# Antibody Fv designs against nitrogen regulatory protein P-II

Target, nitrogen regulatory protein P-II: MKKLEIVVKPEKLEDLKMILDECKASGLMITNIMGYGNQKGFRQLYRGAEYQVNLLPKVKVESVVDDEAAVQIIDKVVDRINTGNYGDGKIFVYDVEDAVRIRTGERGAEAL

Starting Fv, with heavy (HC) and light (LC) chains each numbered sequentially: VH: EVQLVESGGGLVQPGKSLKLSCEASGFTFSKNFMHWVRQAPGRGLESVAYISFKGGKIKYADAVKGRFTVSRDNAKNLLFLQMNILKSEDTAMYYCARQLDMEFYWGQGTMVTVSS VL: DIQMTQSPSSLPASLGDRVTINCQASQDFGDNLNWYQQKPGKAPKLLIYYVDDLVDGVPSRFSGSGSGRDSSFTISSLESEDIGSYYCQQNDDGRLTFGPGTKLEIK

Co-folded model of the target and the binder:
């Protein structure tokens, strides 16, 4: 089992959800975050001075999937979310040792 | 050395079809966004189509939607543009362009003339 | 769709002049704005990417500036080899959108 942690621009969330649905990923956790990086950002006026803001909103989507689905999701995200611009995002891939459904006590793939 | 060689241009009558090819070398073709960009004689640059690494994301200019189809063969390092129902307005130099991050590399173009 | 404008459409200038070309887009696509030079009969050549980053080997007399909606391209001292057409370009979710171009001529 793999946990995918996918960080993208907010406007890409719907495209990402489509990819995850196509790959039959069940259970998504979605978190709004702020990203800091090499993007130039936008200018903001504060107390009469102009500042450049390099802290930009991003969306983090997490899902636990089997290994085959993880490969398919990564391939589709890289192919369809990529625009070639800075800030397209990243995927972090984690090994998941076990999963447990609280209601039933089912373990591993049965708990997903 | 990066090379992009377009071919398949020529003189064609309105309503007919033409297929352009772009042969790529000197880079990992399958890891690059590919673009078709055209330029009518004496006019500016106009994006026609683009295609993602494996073709999962494709976009067209409004003027060519439903008539043109972009495709790629990553095993053969080929980019294609199938142009159907050609109009006189499609007369242009057609460039194949490679995108890697923010960098764009262009071929020398192939001329398409649509005239009766 | 993204609308882009450039001003001026034609720019006669003398050698040694400081030349400025302006570009305005209908939408802010962050800082993903490029400037191209095209000489007659040649493919376009990228000069500036990401608003103000010079491509390696491009002379330092070329520069760019601006926000994600408004950009300026400047040649600090015009040389005869700088004659041609100049285009701004944005990347809209992978789709390229070009400005209409500015023709730079020696007067």
């Amino acid at each position: 089992m793999k946990k995918l942690e996918i960080v993208v621009k907010p406007e890409k969330l719907e495209d990402l959800k489509m990819i995850l649905d196509e790959c039959k990923a069940s259970g998504l956790m979605i978190t709004n975050i702020m990203g800091y990086g090499n993007q130039k950002g936008f200018r903001q006026l504060y107390r009469g001075a102009e500042y450049q803001v390099n802290l930009l909103p991003k969306v983090k989507v997490e899902s636990v999937v089997d290994d085959e689905a993880a490969v398919q999701i990564i391939d589709k995200v890289v192919d369809r979310i990529n625009t070639g611009n800075y800030g397209d995002g990243k995927i972090f891939v984690y090994d998941v040792e076990d999963a447990v459904r609280i209601r039933t006590g089912e373990r591993g793939a049965e708990a997903l | 050395e990066v090379q992009l060689v377009e071919s398949g241009g020529g003189l064609v009558q309105p309503g007919k079809s033409l297929k352009l090819s772009c042969e790529a070398s000197g880079f990992t073709f399958s890891k690059n966004f590919m673009h078709w960009v055209r330029q009518a004689p004496g006019r500016g640059l106009e994006s026609v189509a683009y295609i993602s690494f494996k073709g999962g994301k494709i976009k067209y200019a409004d003027a060519v939607k439903g008539r043109f189809t972009v495709s790629r063969d990553n095993a053969k390092n080929l980019l294609f543009l199938q142009m159907n129902i050609l109009k006189s307005e499609d007369t242009a130099m057609y460039y194949c362009a490679r995108q890697l991050d923010m960098e764009f590399y262009w071929g020398q173009g192939t001329m398409v003339t649509v005239s009766s | 769709d993204i609308q882009m404008t450039q001003s001026p459409s034609s720019l006669p200038a003398s050698l040694g002049d400081r030349v400025t070309i302006n570009c305005q887009a209908s939408q802010d696509f962050g800082d993903n704005l490029n400037w191209y030079q095209q000489k007659p009969g040649k493919a376009p050549k990228l000069l500036i990417y990401y608003v103000d980053d010079l491509v390696d080997g491009v002379p330092s007399r070329f520069s760019g500036s601006g926000s994600g909606r408004d950009s300026s391209f400047t040649i600090s001292s015009l040389e005869s080899e700088d004659i041609g057409s100049y285009y701004c370009q944005q990347n809209d979710d992978g789709r390229l959108t070009f400005g209409p171009g500015t023709k730079l001529e020696i007067k």

All structures and binding effects were predicted computationally, and none was measured.

## The heavy-chain loops and CDR-L3

Provided that HC Lys54 to Leu and HC Asp101 to Glu were both present, the hold on the target was predicted to tighten. HC Leu54 gave up the lysine's salt bridge to target Asp75 but kept its backbone hydrogen bond and packing with target Asp79. HC Asp101 had grazed target Gly84, whereas the glutamate had no stable partner. Hydrogen bonds from HC Ser52 and LC Asn91 to the target backbone were also lost, so the contacts did not explain the gain. Both replacements entered the parent sequence, the best design so far.

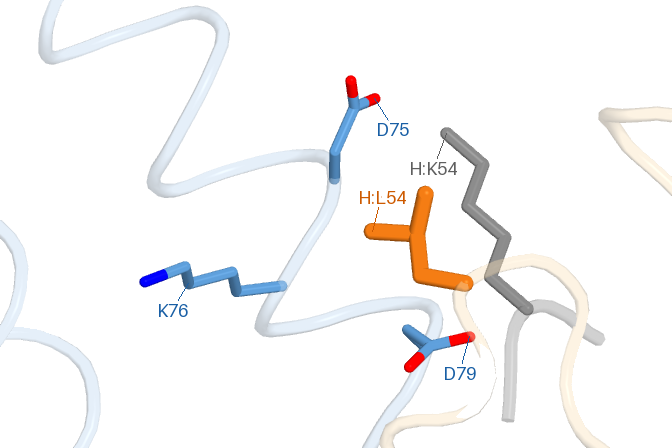
HC Lys54 to Leu beside target Asp75, Lys76 and Asp79, with the old side chain gray, the new one orange and target residues blue. The close-ups each come from a single predicted structure, whose polar contacts are dashed; a bond that most other predictions lack is treated as absent in the text.

As for LC Gly94 to Ala, the design ended up with weaker predicted binding than the parent sequence. The CDR-L3 glycine had made no steady contact, and the added methyl group only brushed target Thr83. The loop may have needed a backbone conformation more accessible to glycine, which was retained.

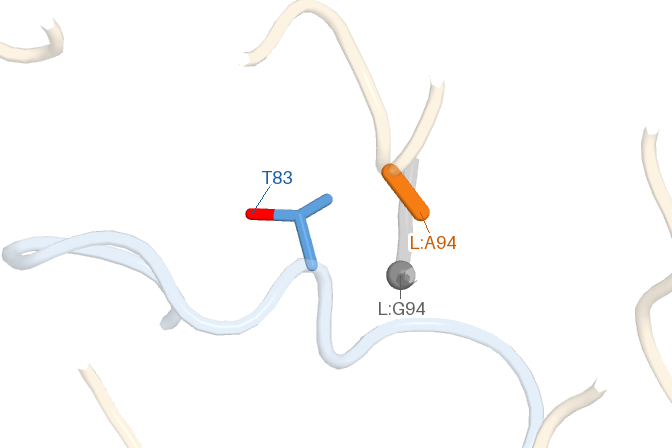
LC Gly94 to Ala, with target Thr83.

According to the prediction, HC Phe53 to Leu made binding stronger. This CDR-H2 position kept its backbone hydrogen bond to target Asp79 but no longer rested against target Val78, and LC Asn32 lost its packing with target Asn85. The aromatic ring thus appeared dispensable beside the target helix, although these losses offered no reason for the improvement. HC Leu53 was carried forward.

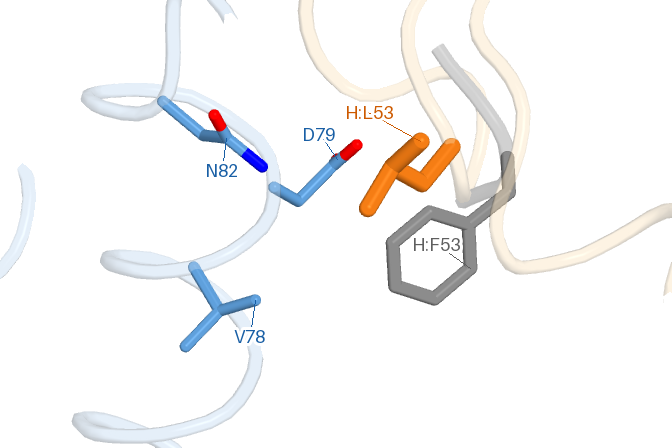
HC Phe53 to Leu near target Val78, Asp79 and Asn82, with the old binder laid onto the new pose.

In the LC Asp93 to Lys design, the computed hold on the target was far weaker. The CDR-L3 aspartate had formed a salt bridge with target Lys12 and lain against target Thr83. With lysine, the Fv could not be placed reliably on the target. Exchanging an attractive charge pair for two positive charges was a likely cause, and the aspartate was kept.

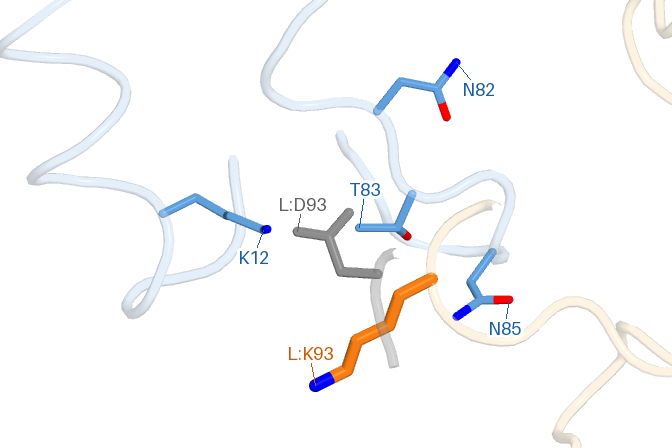
LC Asp93 to Lys, with target Lys12, Asn82, Thr83 and Asn85.

## Contacts along the target's Asp79 helix and adjoining loop

The next design combined HC Tyr50 to Asn with HC Met102 to Phe, which greatly impaired predicted binding. HC Tyr50 had lightly touched target Asn82, and the asparagine made no lasting contact. In CDR-H3, the flexible methionine had fitted against target Gly84 and Asn85, whereas the rigid phenyl ring only skimmed Gly84. Hydrogen bonds formed elsewhere, but those from HC Lys57 and HC Gln99 to the target backbone disappeared. A poorer fit to the loop was plausible, though neither replacement was isolated. Both were discarded.

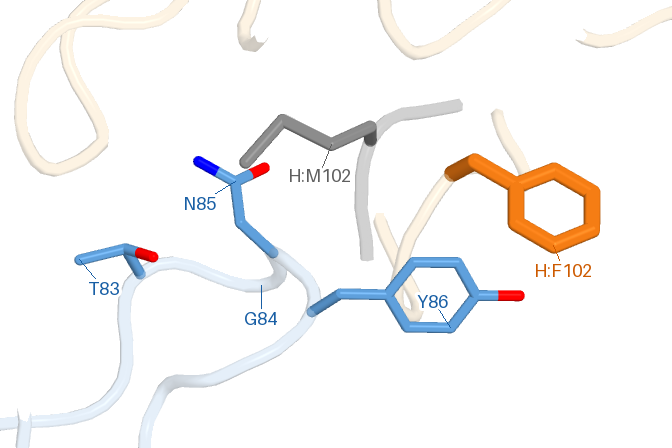
HC Met102 to Phe, with target Thr83, Gly84, Asn85 and Tyr86.

With HC Leu53 to Arg, HC Leu54 to Asn and LC Asp31 to Tyr, affinity was estimated to be far lower than that of the parent sequence. Both HC positions preserved their backbone hydrogen bonds to target Asp79. LC Tyr31 stayed against target Lys40, added packing with Gly41, and exchanged a hydrogen bond to Asn85 for one to the Gly41 backbone. Elsewhere, LC Asp53 lost a salt bridge to target Lys40, HC Met102 lost packing with target Gly84, and LC Asp93 approached the like-charged target Asp15. These indirect changes may have contributed, and the parent sequence was retained.

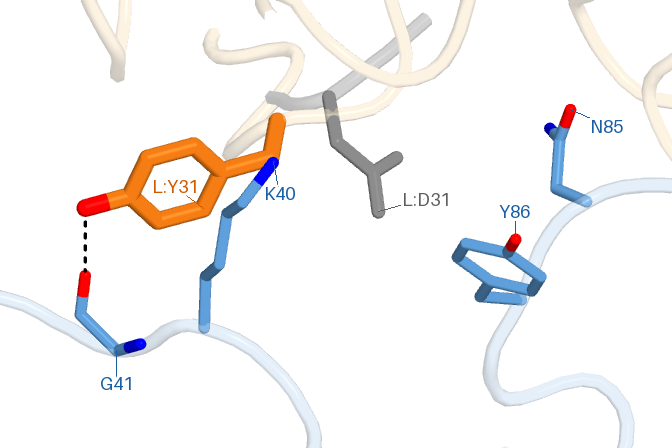
LC Asp31 to Tyr, with target Lys40, Gly41, Asn85 and Tyr86.

With HC Leu54 to Phe present, the hold on the target was expected to stay about the same. Phenylalanine reproduced the leucine's packing and backbone hydrogen bond with target Asp79, suggesting that a larger hydrophobic group had little to add. HC Met102 lost packing with target Gly84, and LC Asp31 its hydrogen bond to target Asn85, without evident net cost. Leucine was kept.

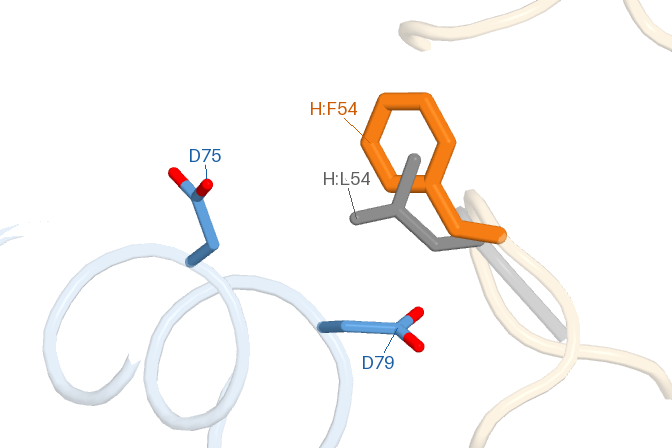
HC Leu54 to Phe, with target Asp75 and Asp79.

As for HC Phe33 to Val, HC Ser52 to Gly and LC Asp52 to Arg, the modelled Fv ended up binding far worse. The CDR-H1 phenylalanine had covered target Asn82, Thr83 and Gly84, of which valine reached only the last. Glycine removed the hydroxyl that had bonded to target Asp79. LC Asp52 had formed salt bridges with target Lys40 and Arg43, whereas arginine set a like charge beside Arg43. The Fv shifted and made some new contacts, but HC Gln99 and HC Met102 lost interactions with the target loop. Any of the replacements could have been costly, and none was adopted.

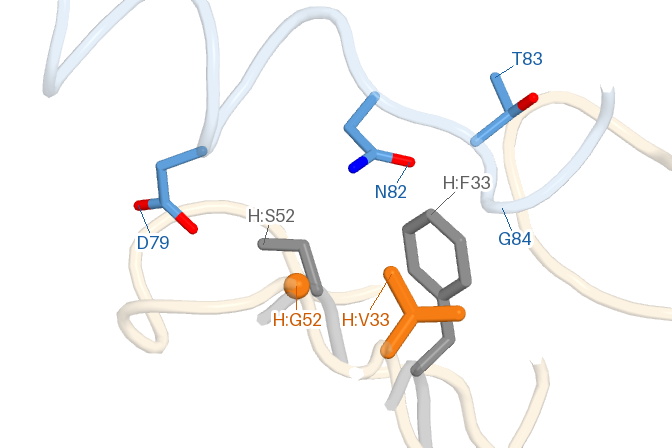
HC Phe33 to Val and HC Ser52 to Gly, with target Asp79, Asn82, Thr83 and Gly84.

## CDR-H1, CDR-L1 and CDR-L2 at the target loops

On the next prediction, HC Phe33 to Asn, LC Asp31 to Tyr and LC Asn32 to Ser together made binding stronger. HC Asn33 exchanged broad aromatic packing for a hydrogen bond to target Asn82. LC Tyr31 gave up the bond to target Asn85, but lay against target Lys40 and Tyr86 and bonded to the Gly41 backbone. The smaller LC Ser32 preserved a hydrogen bond to target Asn85, and HC Leu53 settled against target Val78. Neutral hydrogen-bonding side chains appeared to suit these polar loops, but credit could not be divided, particularly as LC Tyr31 had also occurred in a much poorer design. All three joined the parent sequence.

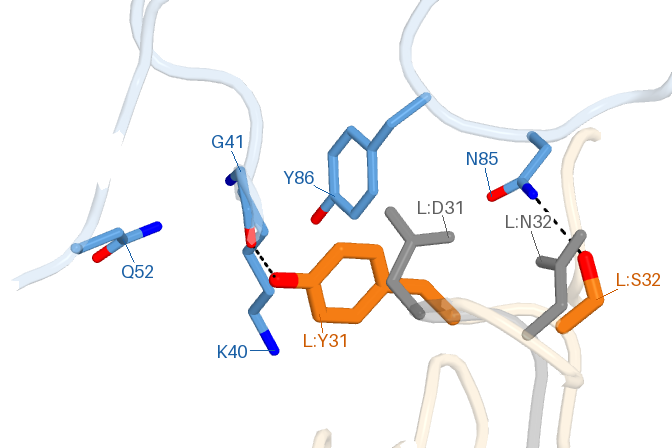
LC Asp31 to Tyr and LC Asn32 to Ser, with target Lys40, Gly41, Gln52, Asn85 and Tyr86.

In the design carrying LC Ser32 to Tyr and LC Tyr50 to Phe, the predicted hold was weaker. LC Tyr32 traded the serine's hydrogen bond to target Asn85 for packing, and bonded to target Lys9 and the Tyr86 backbone. LC Phe50, lacking a hydroxyl, lost the bond to the target Gly84 backbone and lay against Lys40 and Tyr86 instead of Asn85 and Tyr86. LC Tyr31 also lost its packing with target Tyr86. The new contacts apparently did not compensate for the old, and neither replacement was kept.

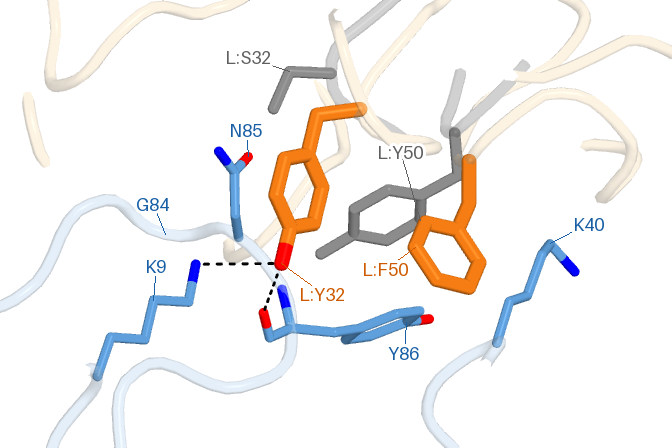
LC Tyr50 to Phe and LC Ser32 to Tyr, with target Lys9, Lys40, Gly84, Asn85 and Tyr86.

## CDR-H2 and the first CDR of each chain

HC Tyr50 to Leu was considered next, and it reduced predicted binding. The tyrosine's marginal contact with target Asn82 disappeared, as did HC Leu53 packing with target Val78 and the packing and hydrogen bond between HC Lys57 and target Arg80. The ring may have supported neighbouring CDR-H2 residues, consistent with loss of the same hydrogen bond in the earlier HC Asn50 design. Tyrosine was retained.

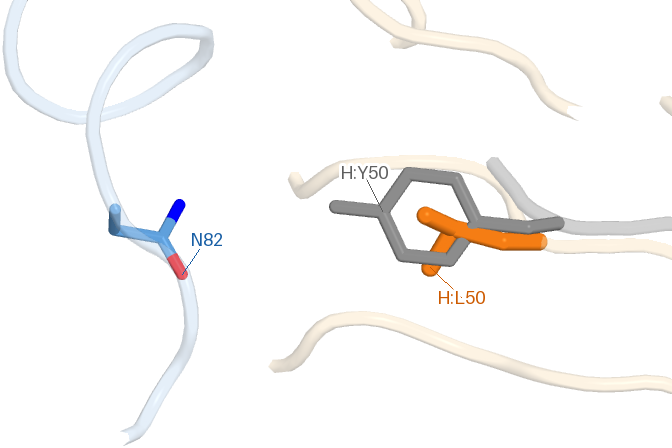
HC Tyr50 to Leu, with target Asn82.

Once HC Ser52 to Phe was present, the hold was predicted to loosen greatly. The serine had sat against target Asp79 and donated a hydrogen bond to it, and no dependable binding arrangement emerged with phenylalanine. A bulky ring unable to form that bond probably crowded the site. The parent sequence was unchanged.

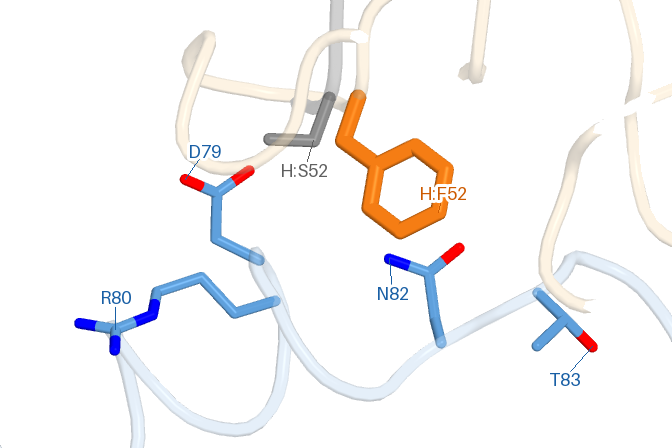
HC Ser52 to Phe, with target Asp79, Arg80, Asn82 and Thr83.

As for HC Asn33 to Pro with HC Gly56 to Gln, computed binding ended up worse. Proline, which has no hydrogen-bonding side chain, kept only a glancing contact with target Asn82. HC Gln56 maintained the backbone bond to target Asp79 and added packing with Asp79 and Arg80, while LC Tyr31 lost packing with target Tyr86. The missing Asn82 bond or altered loop geometry at either replaced position could have outweighed the added contact. The pair was dropped.

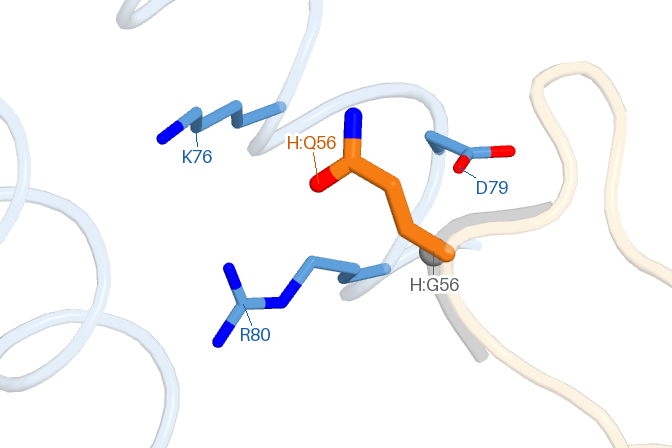
HC Gly56 to Gln, with target Lys76, Asp79 and Arg80.

By the prediction, HC Lys57 to Leu with LC Tyr31 to Val made binding much weaker. Despite lying near the like-charged target Lys12, HC Lys57 had rested against target Arg80 and bonded to the backbones of Arg80 and Asn82. Leucine merely brushed target Asp79 and Arg80. LC Val31 still met target Lys40 but lost the Tyr86 packing and the Gly41 hydrogen bond. Both sites probably benefited from long side chains with polar tips, and both original residues stayed.

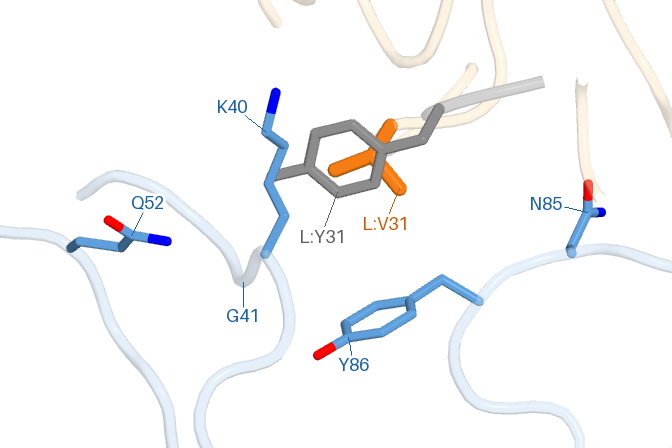
LC Tyr31 to Val, with target Lys40, Gly41, Gln52, Asn85 and Tyr86.

In the design combining HC Ser52 to Gly, HC Leu53 to Asp and HC Leu54 to Asp, the modelled hold was far weaker. All three parent residues had hydrogen-bonded to target Asp79, the leucines through their backbones, but the new complex was too uncertain for contacts to be assigned. Loss of the serine hydroxyl and repulsion of the added carboxylates by target Asp75 and Asp79 were plausible causes. The design was set aside.

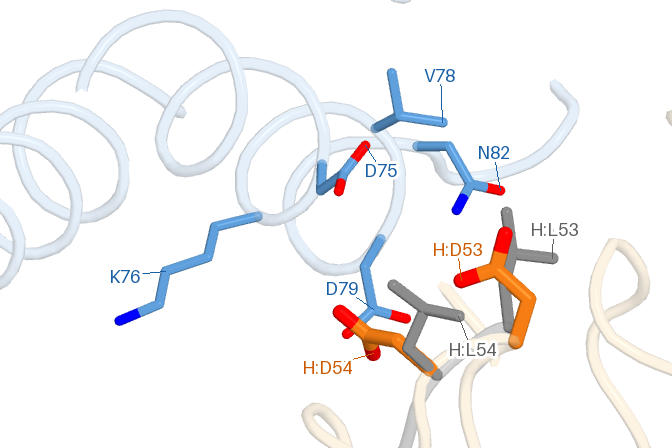
HC Leu53 to Asp and HC Leu54 to Asp, laid onto the earlier design's pose, with target Asp75, Lys76, Val78, Asp79 and Asn82.

For HC Asn33 to His with HC Leu54 to Asn, affinity was estimated to be close to that of the parent sequence. Histidine preserved the hydrogen bond to target Asn82 and added packing with Asn82 and Thr83, while HC Asn54 engaged target Asp79 as leucine had. HC Leu53 and LC Tyr31 lost packing with target Val78 and Tyr86, respectively. The conserved hydrogen bonds may have explained the tolerance, although opposing effects could not be excluded. Neither replacement was adopted.

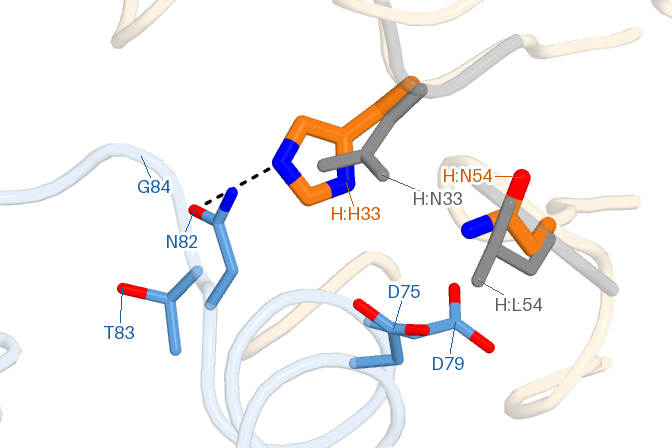
HC Asn33 to His and HC Leu54 to Asn, with target Asp75, Asp79, Asn82, Thr83 and Gly84.

## The interface as a whole

The best design carried HC Asn33, Leu53, Leu54 and Glu101 with LC Tyr31 and Ser32. It was predicted to bind far better than the starting Fv, through a confidently modelled interface.

Final sequence: VH: EVQLVESGGGLVQPGKSLKLSCEASGFTFSKNNMHWVRQAPGRGLESVAYISLLGGKIKYADAVKGRFTVSRDNAKNLLFLQMNILKSEDTAMYYCARQLEMEFYWGQGTMVTVSS VL: DIQMTQSPSSLPASLGDRVTINCQASQDFGYSLNWYQQKPGKAPKLLIYYVDDLVDGVPSRFSGSGSGRDSSFTISSLESEDIGSYYCQQNDDGRLTFGPGTKLEIK

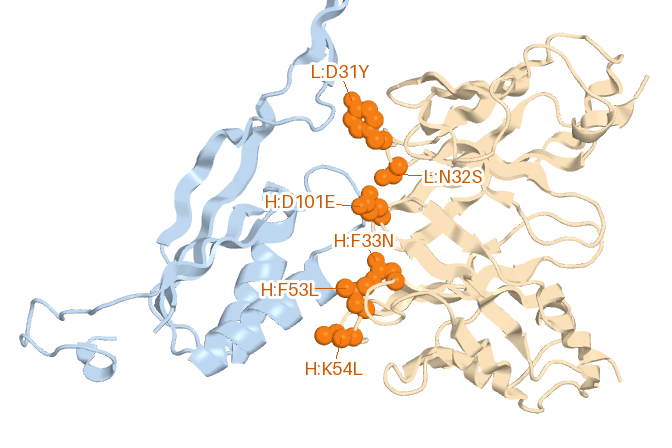
The final complex, with the target pale blue, the binder pale orange and side chains differing from the start as orange spheres.

At the target helix, the predictions favored surrounding Asp79 with the small hydroxyl side chain of HC Ser52 and the backbones of HC positions 53, 54 and 56. Leucine was preferred to phenylalanine at HC 53, while HC 54 accommodated leucine, phenylalanine and, alongside HC His33, asparagine. HC Lys57 supplied a long donor to the target backbone, apparently supported by HC Tyr50.

Along target Asn82 to Tyr86, the favored designs offered hydrogen-bonding side chains at HC 33, HC 99 and LC 32, a flexible methionine at HC 102, and tyrosines at LC 31 and LC 50. Acidic LC Asp93 and LC Asp52 complemented target Lys12 and Lys40.

Single replacements argued against phenylalanine at HC 52, leucine at HC 50, lysine at LC 93 and alanine at LC 94. Less directly, predictions for combined replacements disfavored acids beside the target's Asp79 helix, a positive charge at LC 52, and nonpolar substitutes for the hydrogen-bonding side chains at HC 33, HC 57, LC 31 and LC 50.